Researcher: Which surface does the nanobody cover on this target, a protein containing a bacteriophage lambda replication protein O N-terminal domain?

The target sequence is MAKLKFKVSGGVIVQPLSMIDSLAYKHLSAKSVKLMSLMQRHWREDKAIDYGITQTTRSMKCSRSTASALFTELMELGFIALVDEADFYANKARSWRLTFRPFLNQEPTHEWKSWAPKN

The starting nanobody is EVQLVESGGGLVQPGGSLRLSCVGSGRGADFAAMGWYRQAPGQEPEFLARIFRSGNEYYADSVKGRFTISRDLAKSTVYLQMDYLKPEDTAVYYCNAIDRDDFRRAWGQGTQVTVSS

Predicted structure:
Amino acid sequence: MAKLKFKVSGGVIVQPLSMIDSLAYKHLSAKSVKLMSLMQRHWREDKAIDYGITQTTRSMKCSRSTASALFTELMELGFIALVDEADFYANKARSWRLTFRPFLNQEPTHEWKSWAPKN
Amino acid sequence: EVQLVESGGGLVQPGGSLRLSCVGSGRGADFAAMGWYRQAPGQEPEFLARIFRSGNEYYADSVKGRFTISRDLAKSTVYLQMDYLKPEDTAVYYCNAIDRDDFRRAWGQGTQVTVSS
């Protein structure tokens, strides 16, 4: 089966359709979806994403408070998770993994599957 | 700056219950989330539960249905109710909080839980 029906340069981002159809994804704000796309362009299997609040304020032209809320939304709904170990000692910006993509020989955790809205 | 202090650990028989508490103090107790991890000797740390400011709760599969996370925002306190304890639950239990402003983690010193007959 062909992977793509058209040729692209520069690569693609890949999103599972089951994720797009999920309650968690449908609950995301539009700005959170945009931030997630900007983070996905930096995805690598062997490296955490070091996209932070300052970078987000620039790329999305928003306040630091807004950027913080967007990362929190993505984390709460289960699409990103903090990488605990390597970046703490380097005193770098916080680093993230995508929960729907592989990372450092780990399968996706798919935390967004267990999210449900609270009334 | 922020200090997290766990309490409520101890020795309990299999099938018993314990309730852990974690009190946050110091500057800026404004967290995106608080949660619990554990580590047995020679093992990797294991995520157990997390509660967000919204009240949404998440549990690891290994403890779902037996452990319940809750909080008291006014006291900057998070709790872990642990029921139907098993010997494999023996570990040091750590409280964790995620700062809203930079997503750095704060950790407590840990409290020992031992499940043994």

Modeller: It covers a helix carrying target S68, F71, T72, M75 and E76, along with strand residues L82 and W96 and the loop between them. The nanobody's CDR2 sits at E76, while its CDR3 lies across the hydrophobic side chains. Numbering is sequential along each chain, with no antibody scheme. All structures and binding effects here are computed from modelled interfaces, not measured.

Researcher: The first trial changes F to Y at position 52 and F to E at 103. Is the predicted effect on affinity positive, negative or null?

Modeller: Strongly negative, with no reliable pose. Binder F52 lay against target M75 and E76, and binder F103 filled a largely hydrophobic pocket including target I53, F71 and W96. Burying a charge there is probably costly, though the mutations aren't separated. The starting design remains the template, the best so far on which each trial builds.

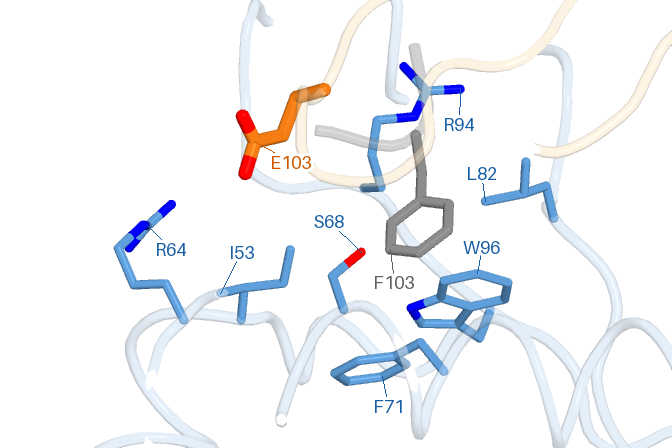
F103E laid onto the earlier pose near target I53, F71 and W96, with the old side chain gray, the new one orange and target residues blue. Here and below, any dashes link polar atoms that lie close in one sampled model; only those that persist from model to model count as bonds in the text.

Researcher: With A to V at position 32, would predicted binding suffer?

Modeller: No, it would improve. In CDR1, alanine only grazes target T72, whereas valine rests against it, plausibly filling a small gap. This becomes the template.

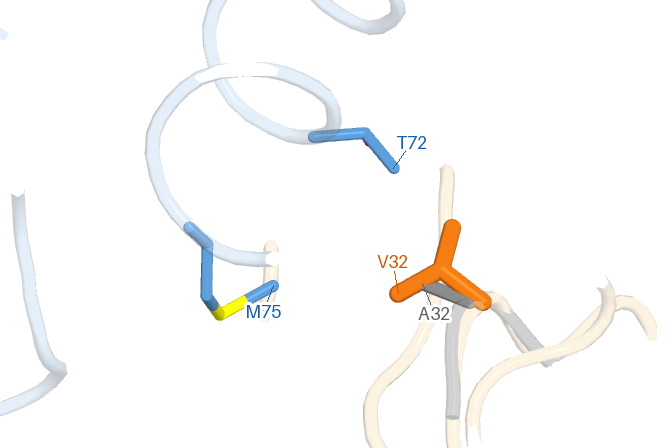
A32V beside target T72 and M75.

Researcher: How do V to A at position 32 and G to Y at 55 look for binding?

Modeller: Poor; predicted binding deteriorates. Alanine gives up the packing on target T72. Binder G55 had a backbone hydrogen bond to target K118, while tyrosine finds no stable partner. Undoing the valine could be explanation enough, and the template stays.

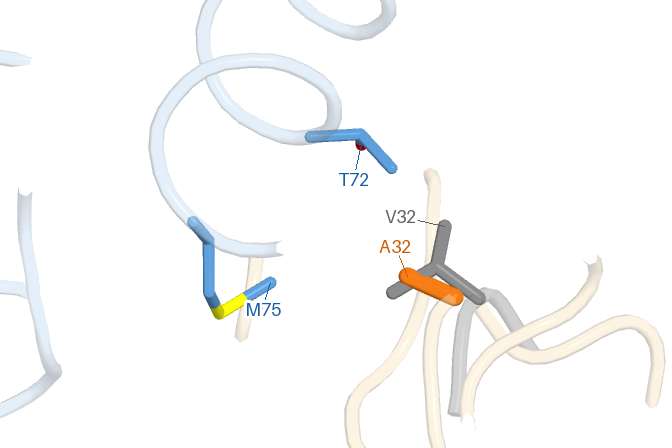
V32A beside target T72 and M75.

Researcher: Is the variant with Y to R at position 58 and R to Q at 105 predicted to bind more strongly?

Modeller: Yes, it appears to. Binder Y58 hydrogen-bonded to the backbone of target E76; arginine reaches the backbones of both M75 and E76 and forms a salt bridge with target E111. Glutamine at 105 still packs on target L82 and E85, but drops the E85 salt bridge and a backbone bond to target V83. Binder G55 also loses its bond. The new charge pair is a plausible source of the gain, though it isn't isolated. Both mutations enter the template.

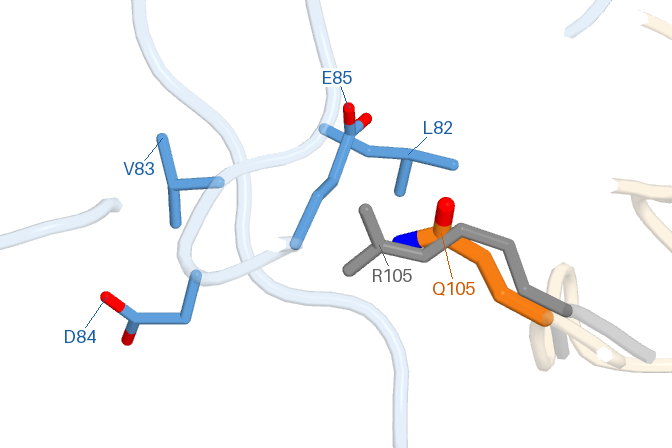
R105Q near target L82, V83 and E85.

Researcher: With R to K at position 58 and R to I at 104, is less affinity retained?

Modeller: No, about the same is predicted. Lysine keeps the salt bridge to target E111 and the bond to target M75, suggesting that either positive side chain serves. Isoleucine only brushes target N91, where arginine packed. Neither is kept.

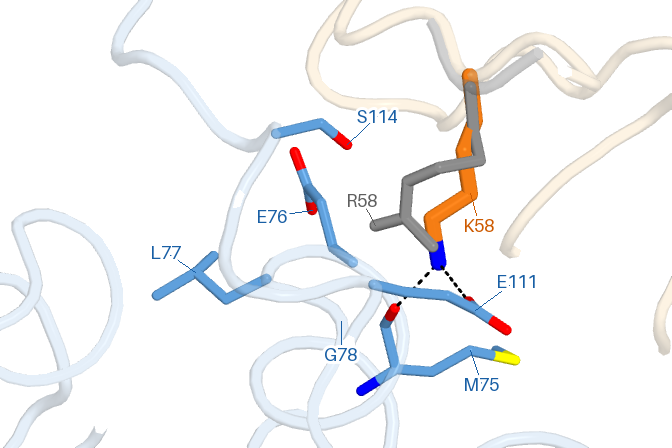
R58K near target M75, E76 and E111.

Researcher: What is the predicted effect of I to V at position 98 and D to R at 101?

Modeller: Essentially null. The shorter valine holds target L82 but loses M75, which binder R50 now contacts, and binder F103 picks up target T72. Position 101 hardly meets the target with either charge, which may explain its tolerance. The template is unchanged.

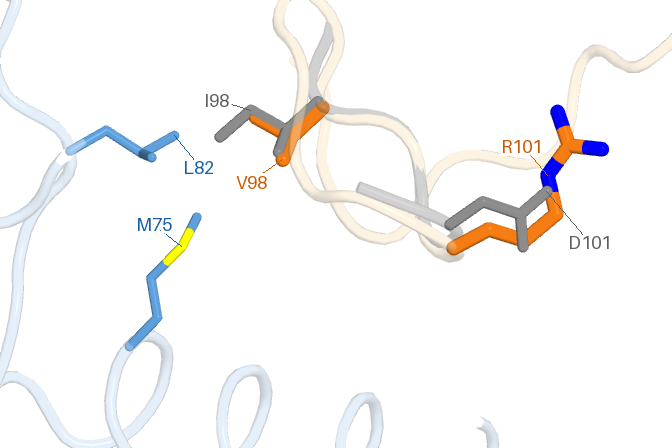
I98V and D101R, with target M75 and L82.

Researcher: With N to F at position 56 and R to F at 58, would binding suffer?

Modeller: Yes, the prediction is that it would. Binder F56 adds target W115 to its contact with E76, but F58 merely rests on target E111, without the salt bridge or hydrogen bonds. Binder Y94 also leaves target F88. Those losses seem to outweigh the additions, which include backbone bonds from binder G55 and D102. The pair is dropped.

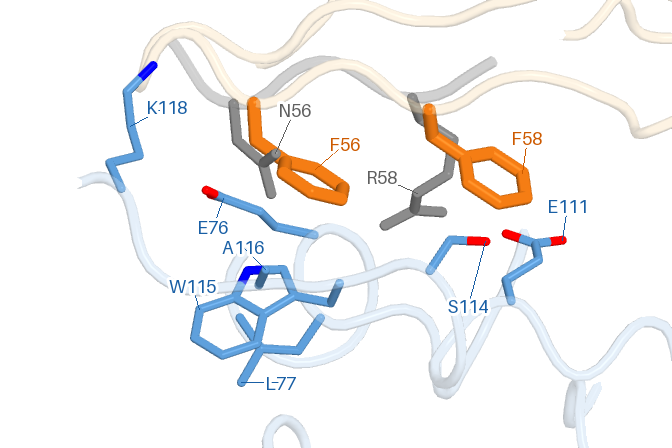
N56F and R58F near target E76, E111 and W115.

Researcher: How do D to N at position 102 and Q to M at 105 look?

Modeller: Unremarkable, with predicted binding about unchanged. Asparagine gives up a salt bridge to target R94, apparently at little cost, and methionine lies on target L82 and E85 as glutamine did. The template stands.

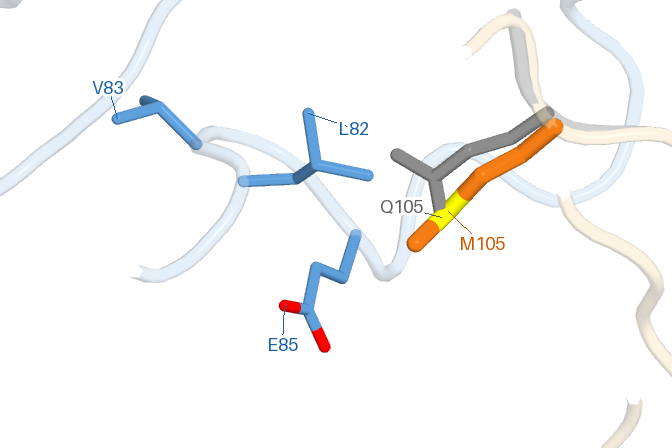
Q105M near target L82 and E85.

Researcher: Is F to L at position 103 predicted to bind more strongly?

Modeller: No, it appears comparable. Leucine keeps target I53, F71 and W96 but lets go of S68, M75 and R94. Binder D102 gains a salt bridge to target R64 and a backbone bond to R94, while binder R104 comes near that residue's like charge. A smaller hydrophobic group seems sufficient, but it isn't adopted in this trial.

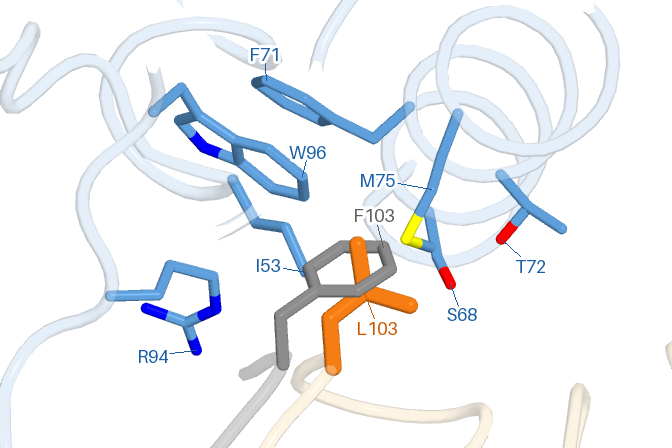
F103L among target I53, F71, M75 and W96.

Researcher: Do V to F at position 32 and S to Y at 54 leave less affinity than the template has?

Modeller: Yes, far less is predicted, and the nanobody sits differently. Binder F32 moves from the edge of target T72 and M75 to E73. Binder S54 hydrogen-bonded to target E76; tyrosine instead reaches target H27, E73, W115 and the C-terminal tail. The rings may be too bulky for the original arrangement, and their new contacts don't compensate. Both are discarded.

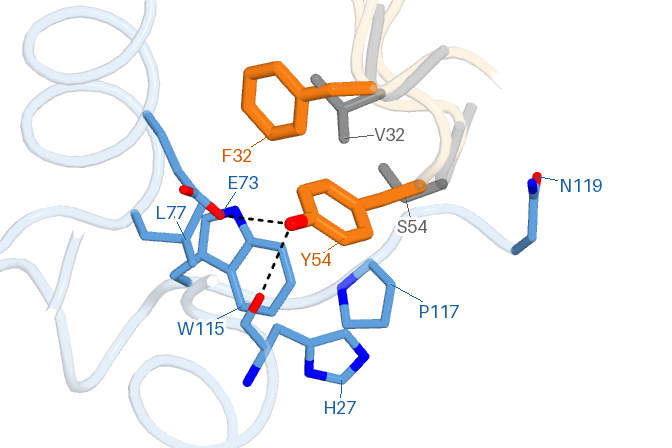
S54Y and V32F, with the old binder laid onto the new pose, near target H27, E73 and W115.

Researcher: Is the predicted effect of S to T at position 54 positive, negative or null?

Modeller: Null, or nearly so. Threonine preserves the hydrogen bond to target E76 and adds some packing there. A small side chain with a hydroxyl seems to be what counts. Serine stays.

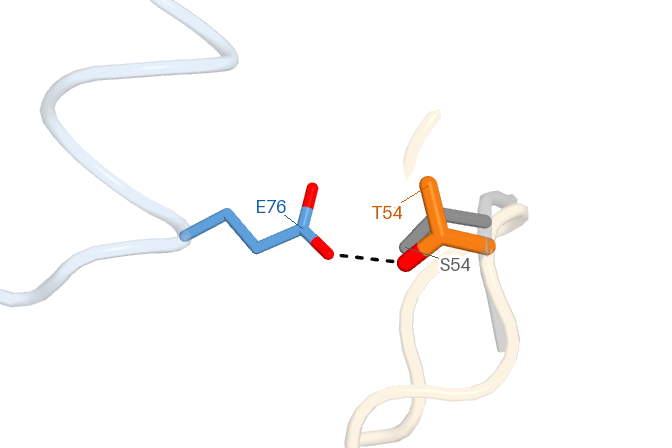
S54T beside target E76.

Researcher: With G to S at position 55 and F to Y at 103, would predicted binding suffer?

Modeller: Yes, severely. Either residue at 55 only skims target K118. Tyrosine at 103 retains most of the pocket contacts and adds hydrogen bonds to target S68 and T72, so the contacts don't explain the drop. Burying the hydroxyl may be costly, or the loop may need glycine's flexibility. Neither is carried forward.

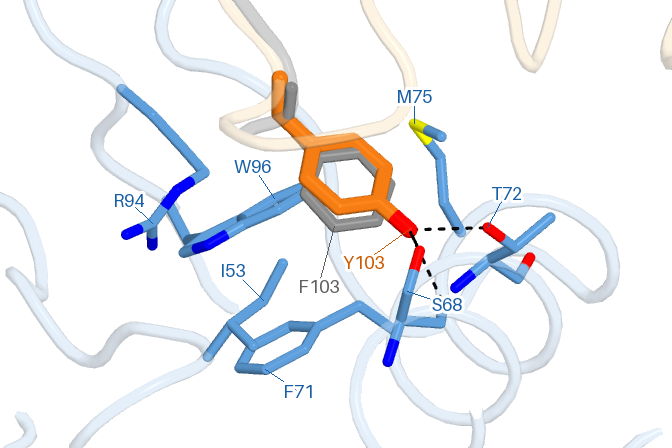
F103Y among target S68, F71, T72 and W96.

Researcher: How does S to D at position 54 look together with F to Y at 103?

Modeller: Very poor; predicted binding falls sharply and no dependable pose emerges. Aspartate would replace the hydrogen bond to target E76 with a repelling charge. Tyrosine in the pocket at target F71 is shared with the previous trial, so either could be responsible. The template holds.

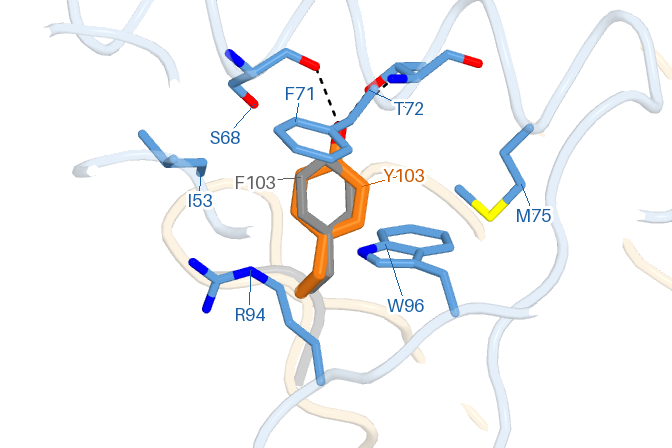
F103Y with target I53, F71, M75 and W96.

Researcher: Is D to N at position 102 with R to K at 104 predicted to bind more strongly?

Modeller: No, it appears similar. The salt bridge to target R94 goes again, and lysine makes only glancing contact with target N91. Binder R58 trades its bond to target M75 for packing on E111. These CDR3 positions seem to contribute little, and the template stays.

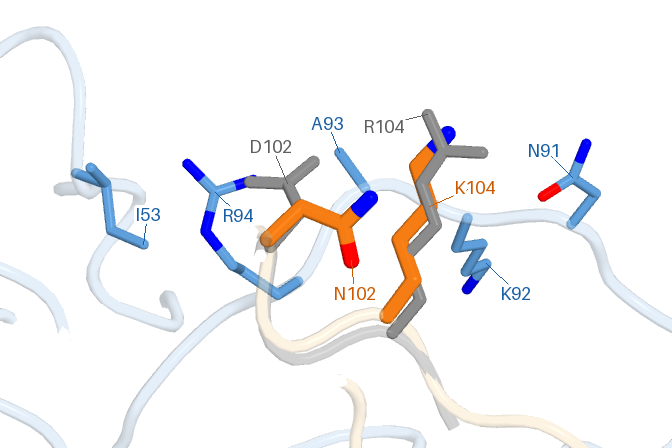
R104K and D102N near target N91 and R94.

Researcher: With N to Y at position 56 and F to L at 103, is less affinity retained?

Modeller: No, the variant is predicted to hold more. Tyrosine keeps asparagine's contact with target E76 and extends to W115, while leucine again sits on target I53, F71 and W96. Binder R58 swaps its backbone partner M75 for E111. Leucine alone was neutral on this template, so the tyrosine probably supplies the gain. Phenylalanine at 56 also reached W115, but in a variant lacking the positive charge at 58. Both mutations join the template.

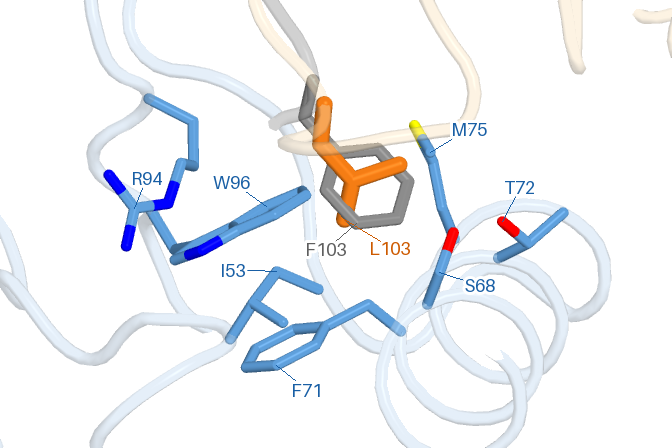
F103L among target I53, F71 and W96.

Researcher: What effect is predicted for S to Y at position 54 and I to E at 98?

Modeller: A strongly negative one, without a credible pose. The small hydrogen-bonding partner of target E76 is gone, and a charge replaces the isoleucine lying on target M75 and L82. Either could be damaging, and neither is kept.

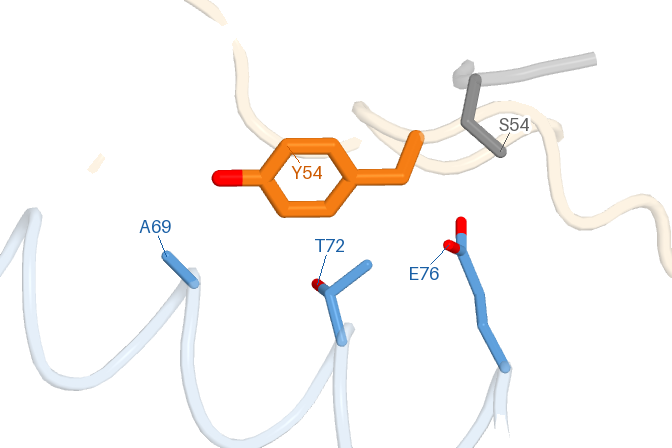
S54Y near target A69, T72 and E76.

Researcher: With I to Y at position 98 alone, would predicted binding suffer?

Modeller: Yes, greatly. Tyrosine keeps target L82 and hydrogen-bonds to E85, but loses M75. Valine lost M75 too without evident harm, so the likelier problem is a large polar ring in a space suited to a compact aliphatic group. Isoleucine stays.

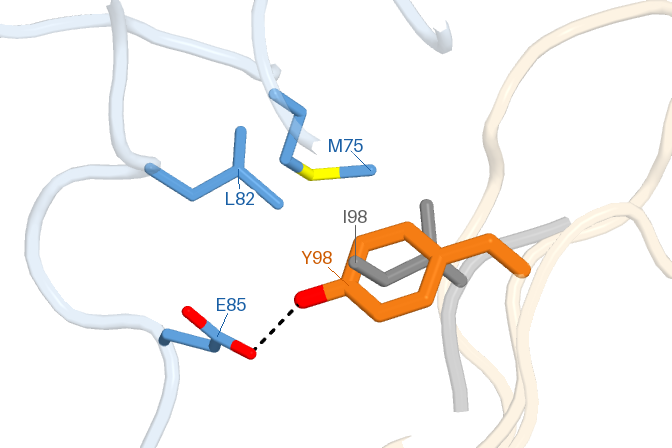
I98Y near target M75, L82 and E85.

Researcher: How do R to Y at position 58 and Q to R at 105 look?

Modeller: Very poor for predicted binding, with no trustworthy pose. Binder R58 provided the salt bridge to target E111 and hydrogen bonds to E76, E111 and S114, while binder Q105 lay on target L82. Reversing the earlier gain fits the direction, but its size is unexplained, since the starting design had both residues and a defined pose. The template is retained.

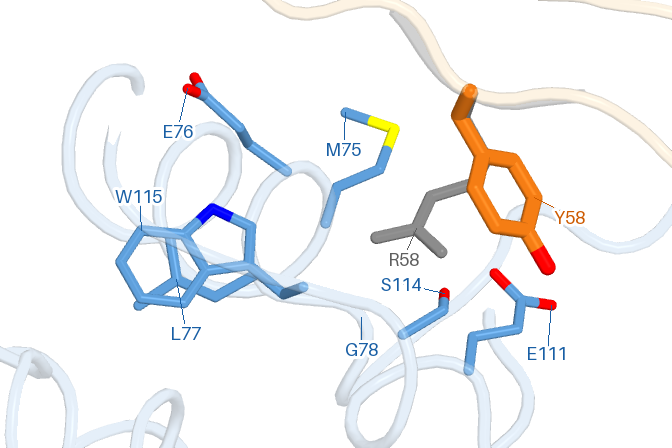
R58Y laid onto the earlier pose near target E76, E111 and S114.

Researcher: Is R to T at position 100 predicted to bind more strongly?

Modeller: No, it appears comparable. The hydrogen bond to target S68 comes from the binder's backbone, so it survives the change of side chain. Arginine stays.

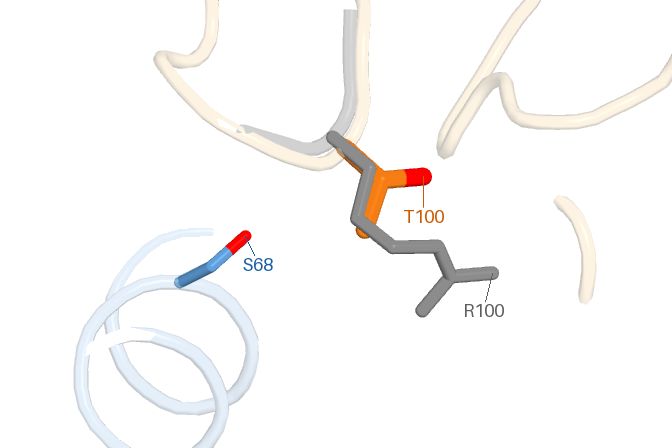
R100T beside target S68.

Researcher: Which design is best overall?

Modeller: The one with A to V at position 32, N to Y at 56, Y to R at 58, F to L at 103 and R to Q at 105. It is predicted to bind far better than the start, with a confidently modelled interface.

Its sequence is EVQLVESGGGLVQPGGSLRLSCVGSGRGADFVAMGWYRQAPGQEPEFLARIFRSGYERYADSVKGRFTISRDLAKSTVYLQMDYLKPEDTAVYYCNAIDRDDLRQAWGQGTQVTVSS

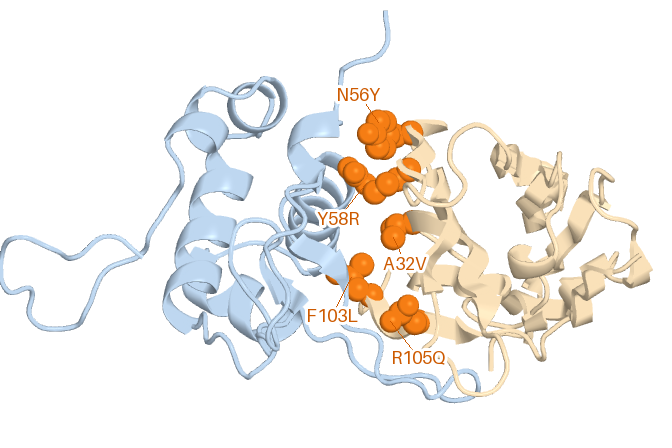
The whole final complex, with the target pale blue, the binder pale orange and side chains that differ from the start as orange spheres.

Researcher: What does this target want from a binder?

Modeller: The predictions favor leucine or phenylalanine at binder position 103 for the pocket of target I53, F71 and W96, a compact aliphatic residue at 98 over target L82, and valine at 32 against target T72. In CDR2, they favor serine or threonine at 54 for target E76, tyrosine at 56 reaching target W115, and arginine or lysine at 58 for target E111. Binder F52 stays on target M75 and E76, and framework residues Q39, P45, Y94 and W107 surround target F88. Binder positions 100, 101, 102 and 104 tolerate the changes tried.

The predictions argue against tyrosine at 98 and, less certainly because the mutations came in pairs, against glutamate at 98 or 103, tyrosine at 103, bulk at 32 or 54, an acid at 54, and an aromatic ring replacing the positive charge at 58.